# Designing an antibody Fv against a YhcH/YjgK/YiaL family protein

The target is a YhcH/YjgK/YiaL family protein from Hymenobacteraceae.

Target sequence: MILDKLANAHRYTCLHPLFEQAFQYLQETDLATEPNGVHEINGKQLFAIVSEGKGVSKQEAKLEVHRKYIDIQFVISGTDHMGWKDLAMCSVPNDPYTEERDAAFFPDKTDNWFNVPAGSFTIFYPDDAHAAMITEEVVRKVVLKIAVK

Starting antibody Fv, heavy and light chains: VH: EVQLQESGPSLVKPSQTLSLTCSVTGDSITSKSLSWIRKFPGNKLEYMGYILIYGKAYYHPSLKSRISITRDTSKNQYYLQLNSVTTEDTATYYCARGLQAYWGQGTSVTVSS VL: DIVLTQSPATLSVTPGDSVSLSCRASQSVGQNLHWYQQKSHESPRLLIKYAKNLQSGIPSRFSGSGSGTDFTLSINSVETEDFGMYFCQQTFSSSRTFGGGTKLEIK

The predicted pose of the binder on its target:
Amino acid sequence: MILDKLANAHRYTCLHPLFEQAFQYLQETDLATEPNGVHEINGKQLFAIVSEGKGVSKQEAKLEVHRKYIDIQFVISGTDHMGWKDLAMCSVPNDPYTEERDAAFFPDKTDNWFNVPAGSFTIFYPDDAHAAMITEEVVRKVVLKIAVK
Amino acid sequence: EVQLQESGPSLVKPSQTLSLTCSVTGDSITSKSLSWIRKFPGNKLEYMGYILIYGKAYYHPSLKSRISITRDTSKNQYYLQLNSVTTEDTATYYCARGLQAYWGQGTSVTVSS
Amino acid sequence: DIVLTQSPATLSVTPGDSVSLSCRASQSVGQNLHWYQQKSHESPRLLIKYAKNLQSGIPSRFSGSGSGTDFTLSINSVETEDFGMYFCQQTFSSSRTFGGGTKLEIK
Repeated sequence: MILDKLANAHRYTCLHPLFEQAFQYLQETDLATEPNGVHEINGKQLFAIVSEGKGVSKQEAKLEVHRKYIDIQFVISGTDHMGWKDLAMCSVPNDPYTEERDAAFFPDKTDNWFNVPAGSFTIFYPDDAHAAMITEEVVRKVVLKIAVK
Repeated sequence: EVQLQESGPSLVKPSQTLSLTCSVTGDSITSKSLSWIRKFPGNKLEYMGYILIYGKAYYHPSLKSRISITRDTSKNQYYLQLNSVTTEDTATYYCARGLQAYWGQGTSVTVSS
Repeated sequence: DIVLTQSPATLSVTPGDSVSLSCRASQSVGQNLHWYQQKSHESPRLLIKYAKNLQSGIPSRFSGSGSGTDFTLSINSVETEDFGMYFCQQTFSSSRTFGGGTKLEIK
């Protein structure tokens, strides 16, 4: 997993052919006024999910993974409190993977928590189990979905 | 509120370098990308190139050998440099912020001997 | 280079008419197509981004549709302030090309 600020995104553009386009979207879009919902950038290979709302408690948090997509999660306003765990250290999922949602959920807990302030992003690969929106404040954010293949 | 203003010479001789400045007020230039676009006589628009918040620039392939887009974050300014100009570079030049939501007023440049 | 072909080149209408302006790309650009209006002696104004997303402050009589290679800007009940040049732009490739424009004029 990666945590950095948008000004440093050039460090990571070599990691995937579509990362450059993903970071360009973040730098060129007026994200404060972008409508909530799904925005295709390169068809199903690269799309953005813009959302705004309150999160859940730490007790309610669930670790999740995705198989088809890498997540770049960028915070527009507020602070997102996120958790991370190596998928290899997770137990059997209690909510198994489905193709339809591209997700599985795990009962496991993690000791790896961090704050992601406005202007910063995380990158989660398929083997990065993660929890996000562990917050009582309103957070506005973008989740960029980048096809693994 | 964000405002952009182009400045530079209105007349340039063939084979010289055209140099333009885009001054930005109301926000830091480190928060969004900037584009240079020109409009030819006859109402044709050409996207010249853009520069990202970390300073990487991209250029239209037809201009790549003679164009440079740079910035000075301490002055909150962007710069366009176009080398070896010809009369075909006569146009109105615009800077535009982000995915072109904010445009400068434009500056008219004539290339003539 | 991705070529954008706009049609018609000129469209003459009476205020109150509803119109559609076409933009065709030489290859797929997904939804990376944007529409601009430029009136005489003004800078271009962004109307529609990502094919169909209305820019803040633009009247709801403007709408966009399409994906891939075929795109449409629609104006429902044209007003006198709407005439001028209309341009499409693709941002799928780094060349970020514009179309040749459609002139909307009063009949």

Every structure and every verdict on binding here is computed, and no experiment backs any of it. Residues are numbered sequentially along each chain.

## CDR-H1, CDR-H2 and CDR-L3 against the helix

Step 1 is the heavy-chain mutation S33T. S33 sits in CDR-H1, where its backbone hydrogen-bonds with the backbone of target Q27, near the end of a helix.

Predicted affinity for heavy-chain S33T: an improvement over the running best. The mutation is carried forward. T33 keeps the backbone pairing with Q27 and now also rests against target E28. Nearby, heavy-chain K32 reaches T29, and light-chain Q31 gains contact with N42 and a hydrogen bond to the backbone of G43. Threonine's extra methyl group probably fills a little space beside E28 without disturbing the backbone.

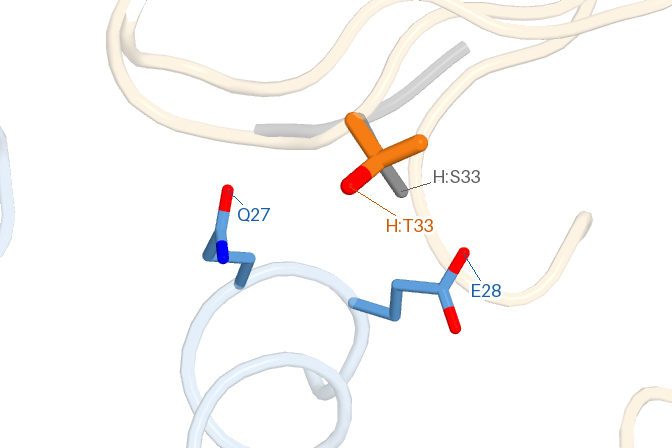
Heavy-chain S33T beside target Q27 and E28, with the old side chain in gray, the new one in orange and the target's residues in blue. Throughout, dashed lines are the polar contacts of just the one model drawn; the discussion ignores those that don't recur across predictions.

Step 2 combines heavy-chain L52Y/Y54F with light-chain R96Y. In CDR-H2, L52 has only slight contact with target Q27, while Y54 lies against A7 and H10. In CDR-L3, R96 hydrogen-bonds to Q24 and forms a salt bridge with E28.

Relative to the running best, the L52Y/Y54F/R96Y triple is predicted to bind far worse, so it is dropped. The model finds no reliable placement for the variant, which leaves no new contacts to compare. Losing arginine's positive charge opposite E28 is a plausible cause, but the mutations come together and the blame can't be divided.

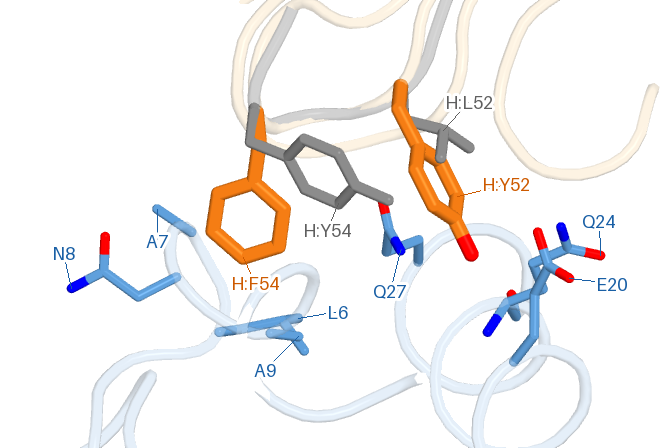
Heavy-chain L52Y and Y54F, laid onto the earlier design's pose, near target L6, A7, Q24 and Q27.

## CDR-L2, CDR-H1 and CDR-L1

Step 3 is light-chain Y50F. Y50 belongs to CDR-L2 and lies against target Y25, on the helix, and I41, on a strand.

Following Y50F, the binder–target complex shows impaired binding in the prediction, and the running best stays as it is. F50 still covers Y25 and I41. The losses are elsewhere on the light chain: Q31 lets go of N42, and N53 no longer hydrogen-bonds to the backbone of E40. The missing hydroxyl had no modeled bond to the target, so why those neighbors shift is unclear.

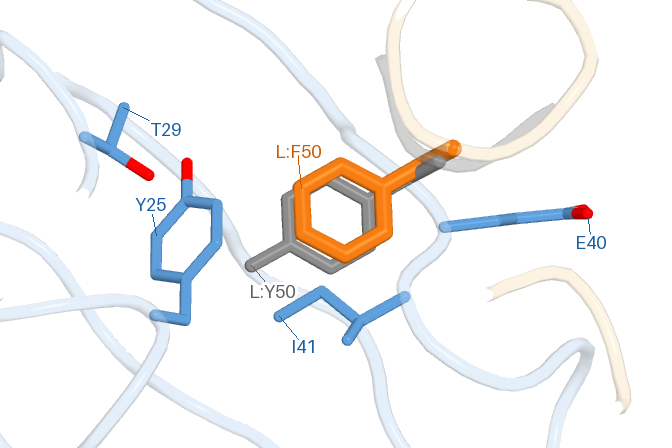
Light-chain Y50F near target Y25, T29, E40 and I41.

Step 4 is heavy-chain S31Y/K32N, in CDR-H1. S31 only grazes target Q27. K32 does much more: it lies along Q27, E28 and T29, and its side chain hydrogen-bonds to the backbone of T29.

Predicted affinity for S31Y/K32N: a decline from the running best, so neither mutation is kept. Y31 touches Q27 as lightly as serine did, and N32 has only slight contact with Q27, E28 and T29. Asparagine is shorter than lysine and carries no charge to offer E28, which probably hurts, though Y31 could contribute too.

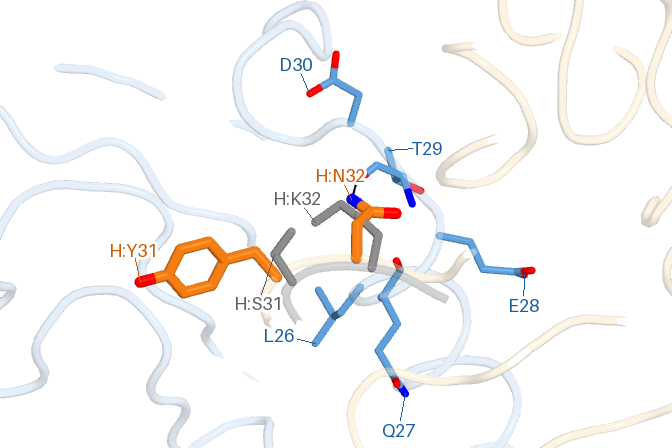
Heavy-chain S31Y and K32N near target L26, Q27, E28, T29 and D30.

Step 5 is light-chain G30D. G30, in CDR-L1, makes only slight contact with target N42, on a strand.

Relative to the running best, G30D is predicted to bind far worse, and glycine stays. The variant has no dependable modeled position at the interface, so there are no new contacts to read. That leaves the size of the drop unexplained.

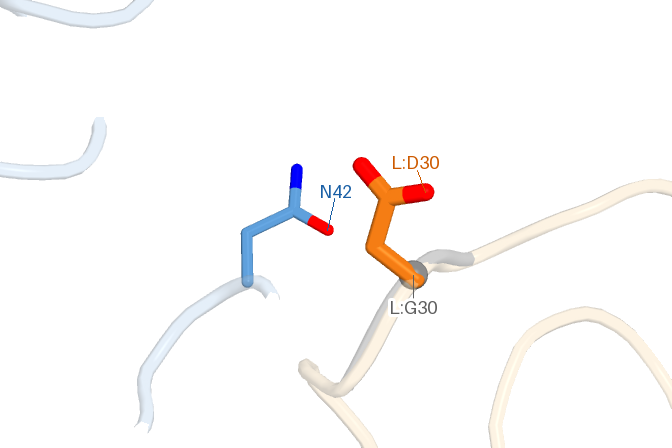
Light-chain G30D, laid onto the earlier design's pose, near target N42.

Step 6 pairs heavy-chain Y54G with light-chain Y50W. Heavy-chain Y54 covers target A7 and H10; light-chain Y50 covers Y25 and I41.

Following Y54G/Y50W, the complex shows about unchanged binding by prediction, and the running best is retained. G54 keeps only a slight touch on A7 and gives up H10. W50 holds Y25 and I41 and extends to Q24, while light-chain T91 gains hydrogen bonds to Q24 through both its backbone and its side chain. Perhaps the larger aromatic ring offsets what glycine gives up, but the pair can't show that.

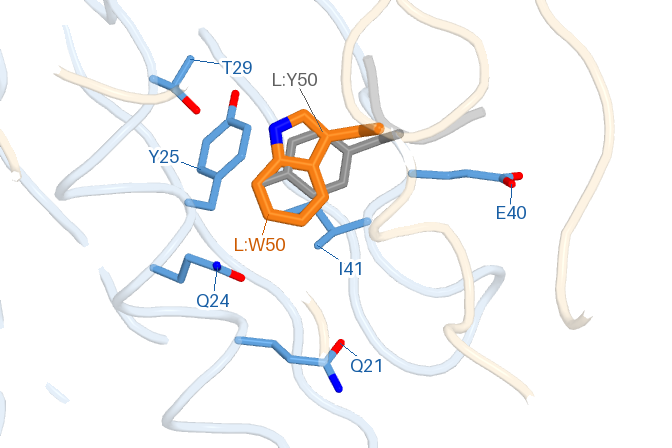
Light-chain Y50W near target Q21, Q24, Y25, T29, E40 and I41.

Step 7 is light-chain N32M. N32 sits in CDR-L1 and hydrogen-bonds to target Q21, on the helix.

Predicted affinity for N32M: an improvement over the running best, and M32 is carried forward. It swaps the hydrogen bond for contact along Q21. Heavy-chain K32 loses its contact with T29 at the same time. Methionine's longer, flexible side chain probably covers Q21 better than asparagine does.

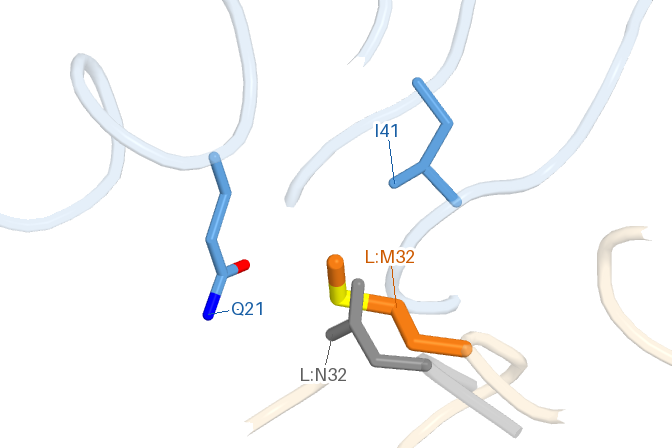
Light-chain N32M near target Q21 and I41.

## CDR-H2 and the light-chain loops

Step 8 combines heavy-chain I53L with light-chain G30D/Y50F. I53, in CDR-H2, nestles against target L6, A7 and Q27, and its backbone hydrogen-bonds to Q27. G30 still only grazes N42, and Y50 still covers Y25 and I41.

Relative to the running best, the I53L/G30D/Y50F triple is predicted to bind far worse. None of it is kept. Once more the model offers no trustworthy arrangement of the new side chains. G30D and Y50F each look unfavorable on their own in earlier steps, but this result doesn't say how much each contributes, or what I53L does.

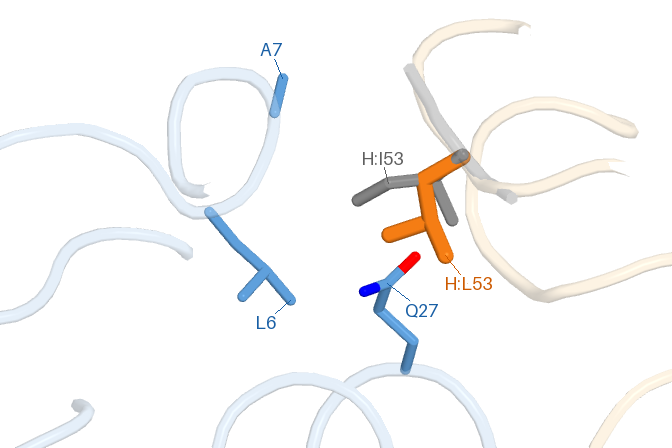
Heavy-chain I53L, laid onto the earlier design's pose, near target L6, A7 and Q27.

Step 9 is heavy-chain T33Y, back in CDR-H1. In the running best, T33 pairs backbone to backbone with target Q27, hydrogen-bonds to E28 and rests against it.

Following T33Y, the complex shows badly impaired binding in the prediction, and threonine stays. Y33 does lie against Q27 and E28, and light-chain Y50 picks up a hydrogen bond to E28. But the backbone pairing with Q27 is gone. So are the hydrogen bond from the backbone of heavy-chain I53 to Q27 and the hydrogen bond between light-chain Q31 and E40. The bulky ring probably doesn't fit here without disrupting the close backbone contact.

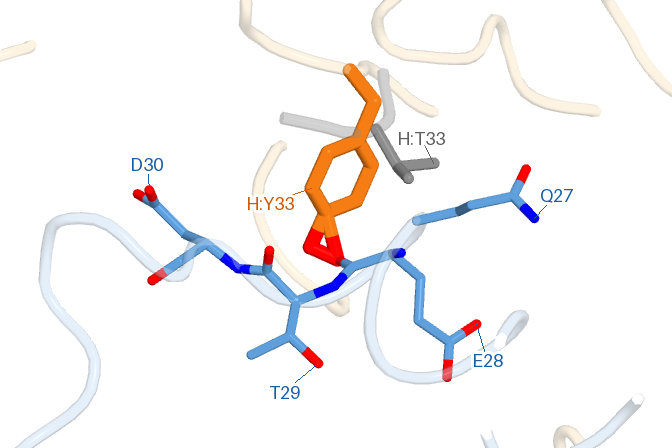
Heavy-chain T33Y, with the old binder laid onto the new pose, near target Q27, E28, T29 and D30.

Step 10 is heavy-chain Y54L. In the running best, Y54 lies against target H10.

Predicted affinity for Y54L: a decline from the running best, so the tyrosine is retained. L54 touches both A7 and H10. Heavy-chain Y102 also meets target D30, light-chain Q31 meets I41, and light-chain T91 hydrogen-bonds to Q24. Against that, heavy-chain T33 loses its hydrogen bond to E28, and I53 loses its backbone hydrogen bond to Q27. Those lost polar contacts may outweigh the added greasy surface.

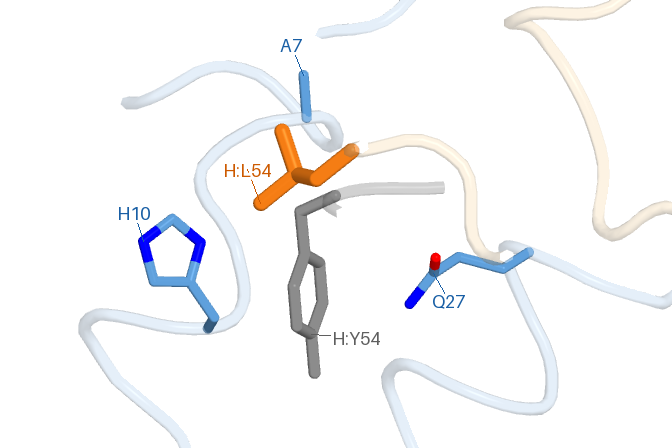
Heavy-chain Y54L near target A7, H10 and Q27.

Step 11 is light-chain M32Q, which revisits the CDR-L1 methionine lying against target Q21.

Relative to the running best, M32Q is predicted to bind about the same, so M32 stays. Q32 keeps the contact with Q21 and adds a hydrogen bond to it. Methionine and glutamine are similar in length, and that reach may matter more here than polarity.

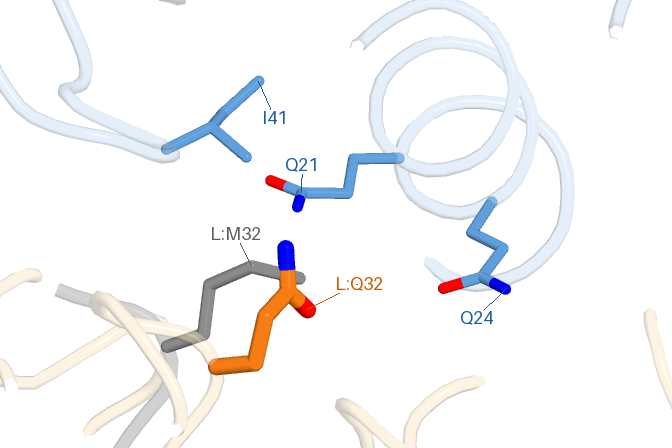
Light-chain M32Q near target Q21, Q24 and I41.

Step 12 pairs heavy-chain Y54D with light-chain G30D. Y54 lies against target H10, and G30 makes slight contact with N42.

Following Y54D/G30D, the complex shows improved binding by prediction, and both mutations are carried forward. D54 hydrogen-bonds to H10. Light-chain D30 hydrogen-bonds to Q21 and N42 and rests against N42. Heavy-chain Y102 reaches D30 of the target, while light-chain Q31 reaches I41 and T91 hydrogen-bonds to Q24. A small acidic side chain probably suits these polar partners. Still, light-chain G30D fares badly in steps 5 and 8, so its benefit seems to depend on the rest of the design, and the pair doesn't isolate either aspartate.

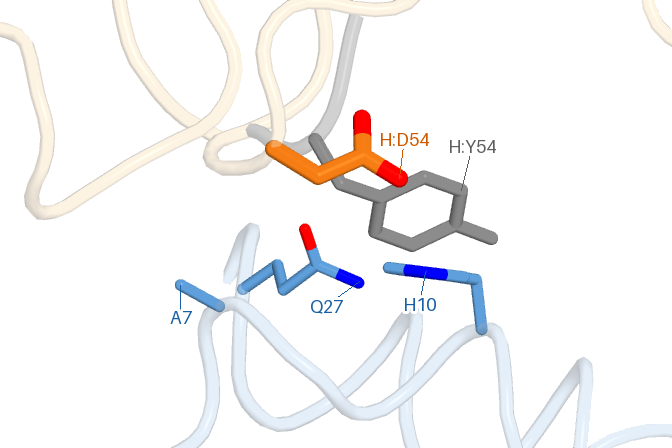
Heavy-chain Y54D near target A7, H10 and Q27.

Step 13 combines heavy-chain I53L/K56S with light-chain Y50F. I53 sits against target L6, A7 and Q27. K56, also in CDR-H2, has no lasting contact with the target. Y50 covers Y25 and I41.

Predicted affinity for I53L/K56S/Y50F: an improvement over the running best, with all of it carried forward. L53 and F50 keep the same target neighbors as the residues they replace, and S56 still touches nothing steadily. The one gain is that heavy-chain D54 now rests against H10. These contacts don't really explain the result, and no single mutation can claim it.

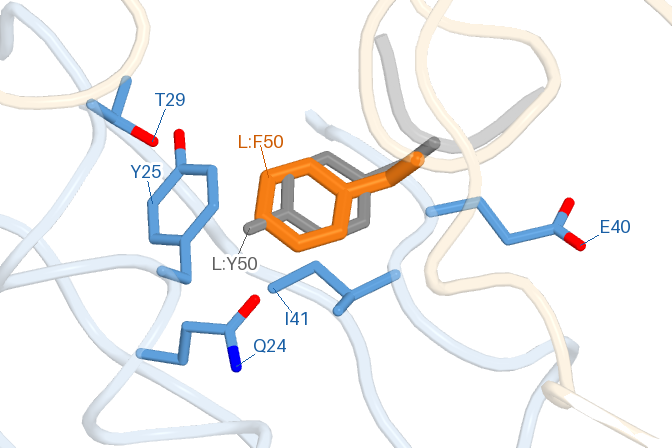
Light-chain Y50F near target Q24, Y25, T29, E40 and I41.

## CDR-H3, CDR-L2 and the edges of CDR-H1 and CDR-L1

Step 14 joins heavy-chain G98N with light-chain K52Y. G98, in CDR-H3, makes slight contact with target E28. K52, in CDR-L2, forms a salt bridge with E40.

Relative to the running best, G98N/K52Y is predicted to bind less well, and both original residues stay. N98 reaches T29 and D30. Y52 hydrogen-bonds to E40 and lies against it, and light-chain Q31 trades its contact with E40 for a hydrogen bond to that residue's backbone. Heavy-chain T33 loses its hydrogen bond to E28. Giving up lysine's positive charge opposite E40 is a likely cost, though G98N may add to it.

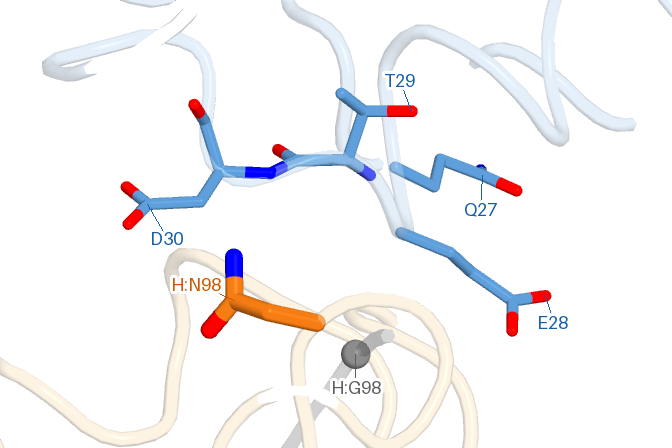
Heavy-chain G98N near target Q27, E28, T29 and D30.

Step 15 is heavy-chain S31T. In the running best, S31 has no steady contact with the target.

Following S31T, the complex shows about unchanged binding by prediction, and serine stays. T31 makes no steady contact either, so a small change in size here probably has little to act on.

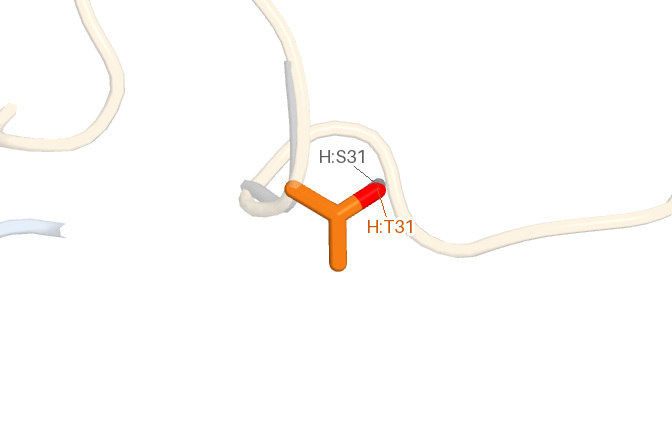
Heavy-chain S31T, with no target residue close enough to be drawn.

Step 16 is light-chain Q31L. Q31, in CDR-L1, lies across target E40, I41 and N42, and its side chain hydrogen-bonds to the backbone of G43.

Predicted affinity for Q31L: a decline from the running best, so glutamine stays. L31 still covers I41 and N42 but loses E40 and the hydrogen bond to G43. Leucine has no polar group to replace that bond, which probably accounts for the drop.

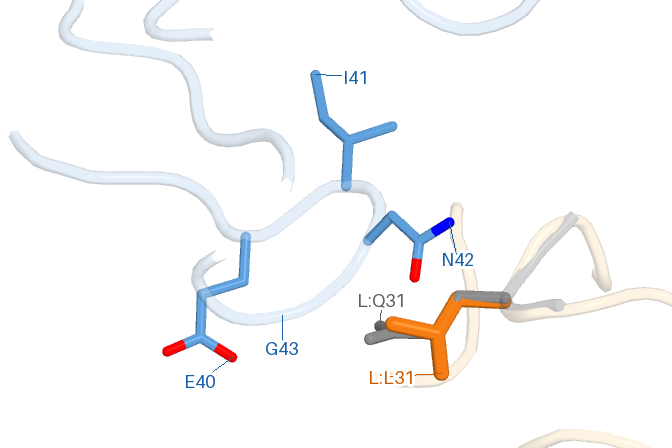
Light-chain Q31L near target E40, I41, N42 and G43.

## The assembled binder

The overall best is the design reached at step 13, predicted to bind far better than the start. It carries heavy-chain S33T/I53L/Y54D/K56S and light-chain G30D/N32M/Y50F.

Final sequence: VH: EVQLQESGPSLVKPSQTLSLTCSVTGDSITSKTLSWIRKFPGNKLEYMGYILLDGSAYYHPSLKSRISITRDTSKNQYYLQLNSVTTEDTATYYCARGLQAYWGQGTSVTVSS VL: DIVLTQSPATLSVTPGDSVSLSCRASQSVDQMLHWYQQKSHESPRLLIKFAKNLQSGIPSRFSGSGSGTDFTLSINSVETEDFGMYFCQQTFSSSRTFGGGTKLEIK

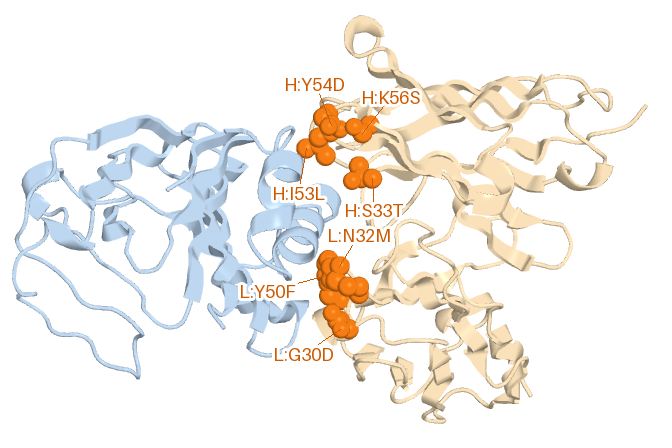
The whole final complex, with the target in pale blue, the binder in pale orange and the side chains that differ from the start as orange spheres.

## What this target wants from a binder

At the Q27–E28 end of the helix, the predictions favor a small residue at heavy-chain 33. Threonine does better than serine, and tyrosine does far worse as the backbone pairing disappears. Lysine at heavy-chain 32 looks worth keeping, though its replacement was only tried alongside S31Y. Heavy-chain 31 itself tolerates serine or threonine.

For L6 and A7, an aliphatic residue at heavy-chain 53 fits. Isoleucine and leucine make similar contacts, but leucine has only been tried in combinations, with mixed results. Beside it, heavy-chain 54 faces H10. Aspartate is in the final design and leucine alone is predicted to be worse than tyrosine, so a small acidic residue is a reasonable choice, not a proven one.

On the light chain, position 32 favors a long side chain over Q21, either methionine or glutamine. Position 31 wants glutamine, which can both cover the strand and hydrogen-bond to G43. Position 50 wants an aromatic residue against Y25 and I41, but whether phenylalanine helps depends on its surroundings. So does aspartate at position 30: check it in the full design, never by itself.

The target also presents acidic residues, and the final design answers them with positive charge: light-chain R96 at E28, K49 at E34 and K52 at E40. The predictions favor keeping these. Replacements of R96 and K52 appear only in losing combinations, and K49 is never tested.

What to avoid, then, is a bulky ring at heavy-chain 33, a purely greasy side chain at light-chain 31, and giving up positive charge opposite the glutamates. The wider lesson is to retest a mutation when its surroundings change, since light-chain G30D and Y50F both do poorly alone in the predictions and later appear in combinations predicted to be better.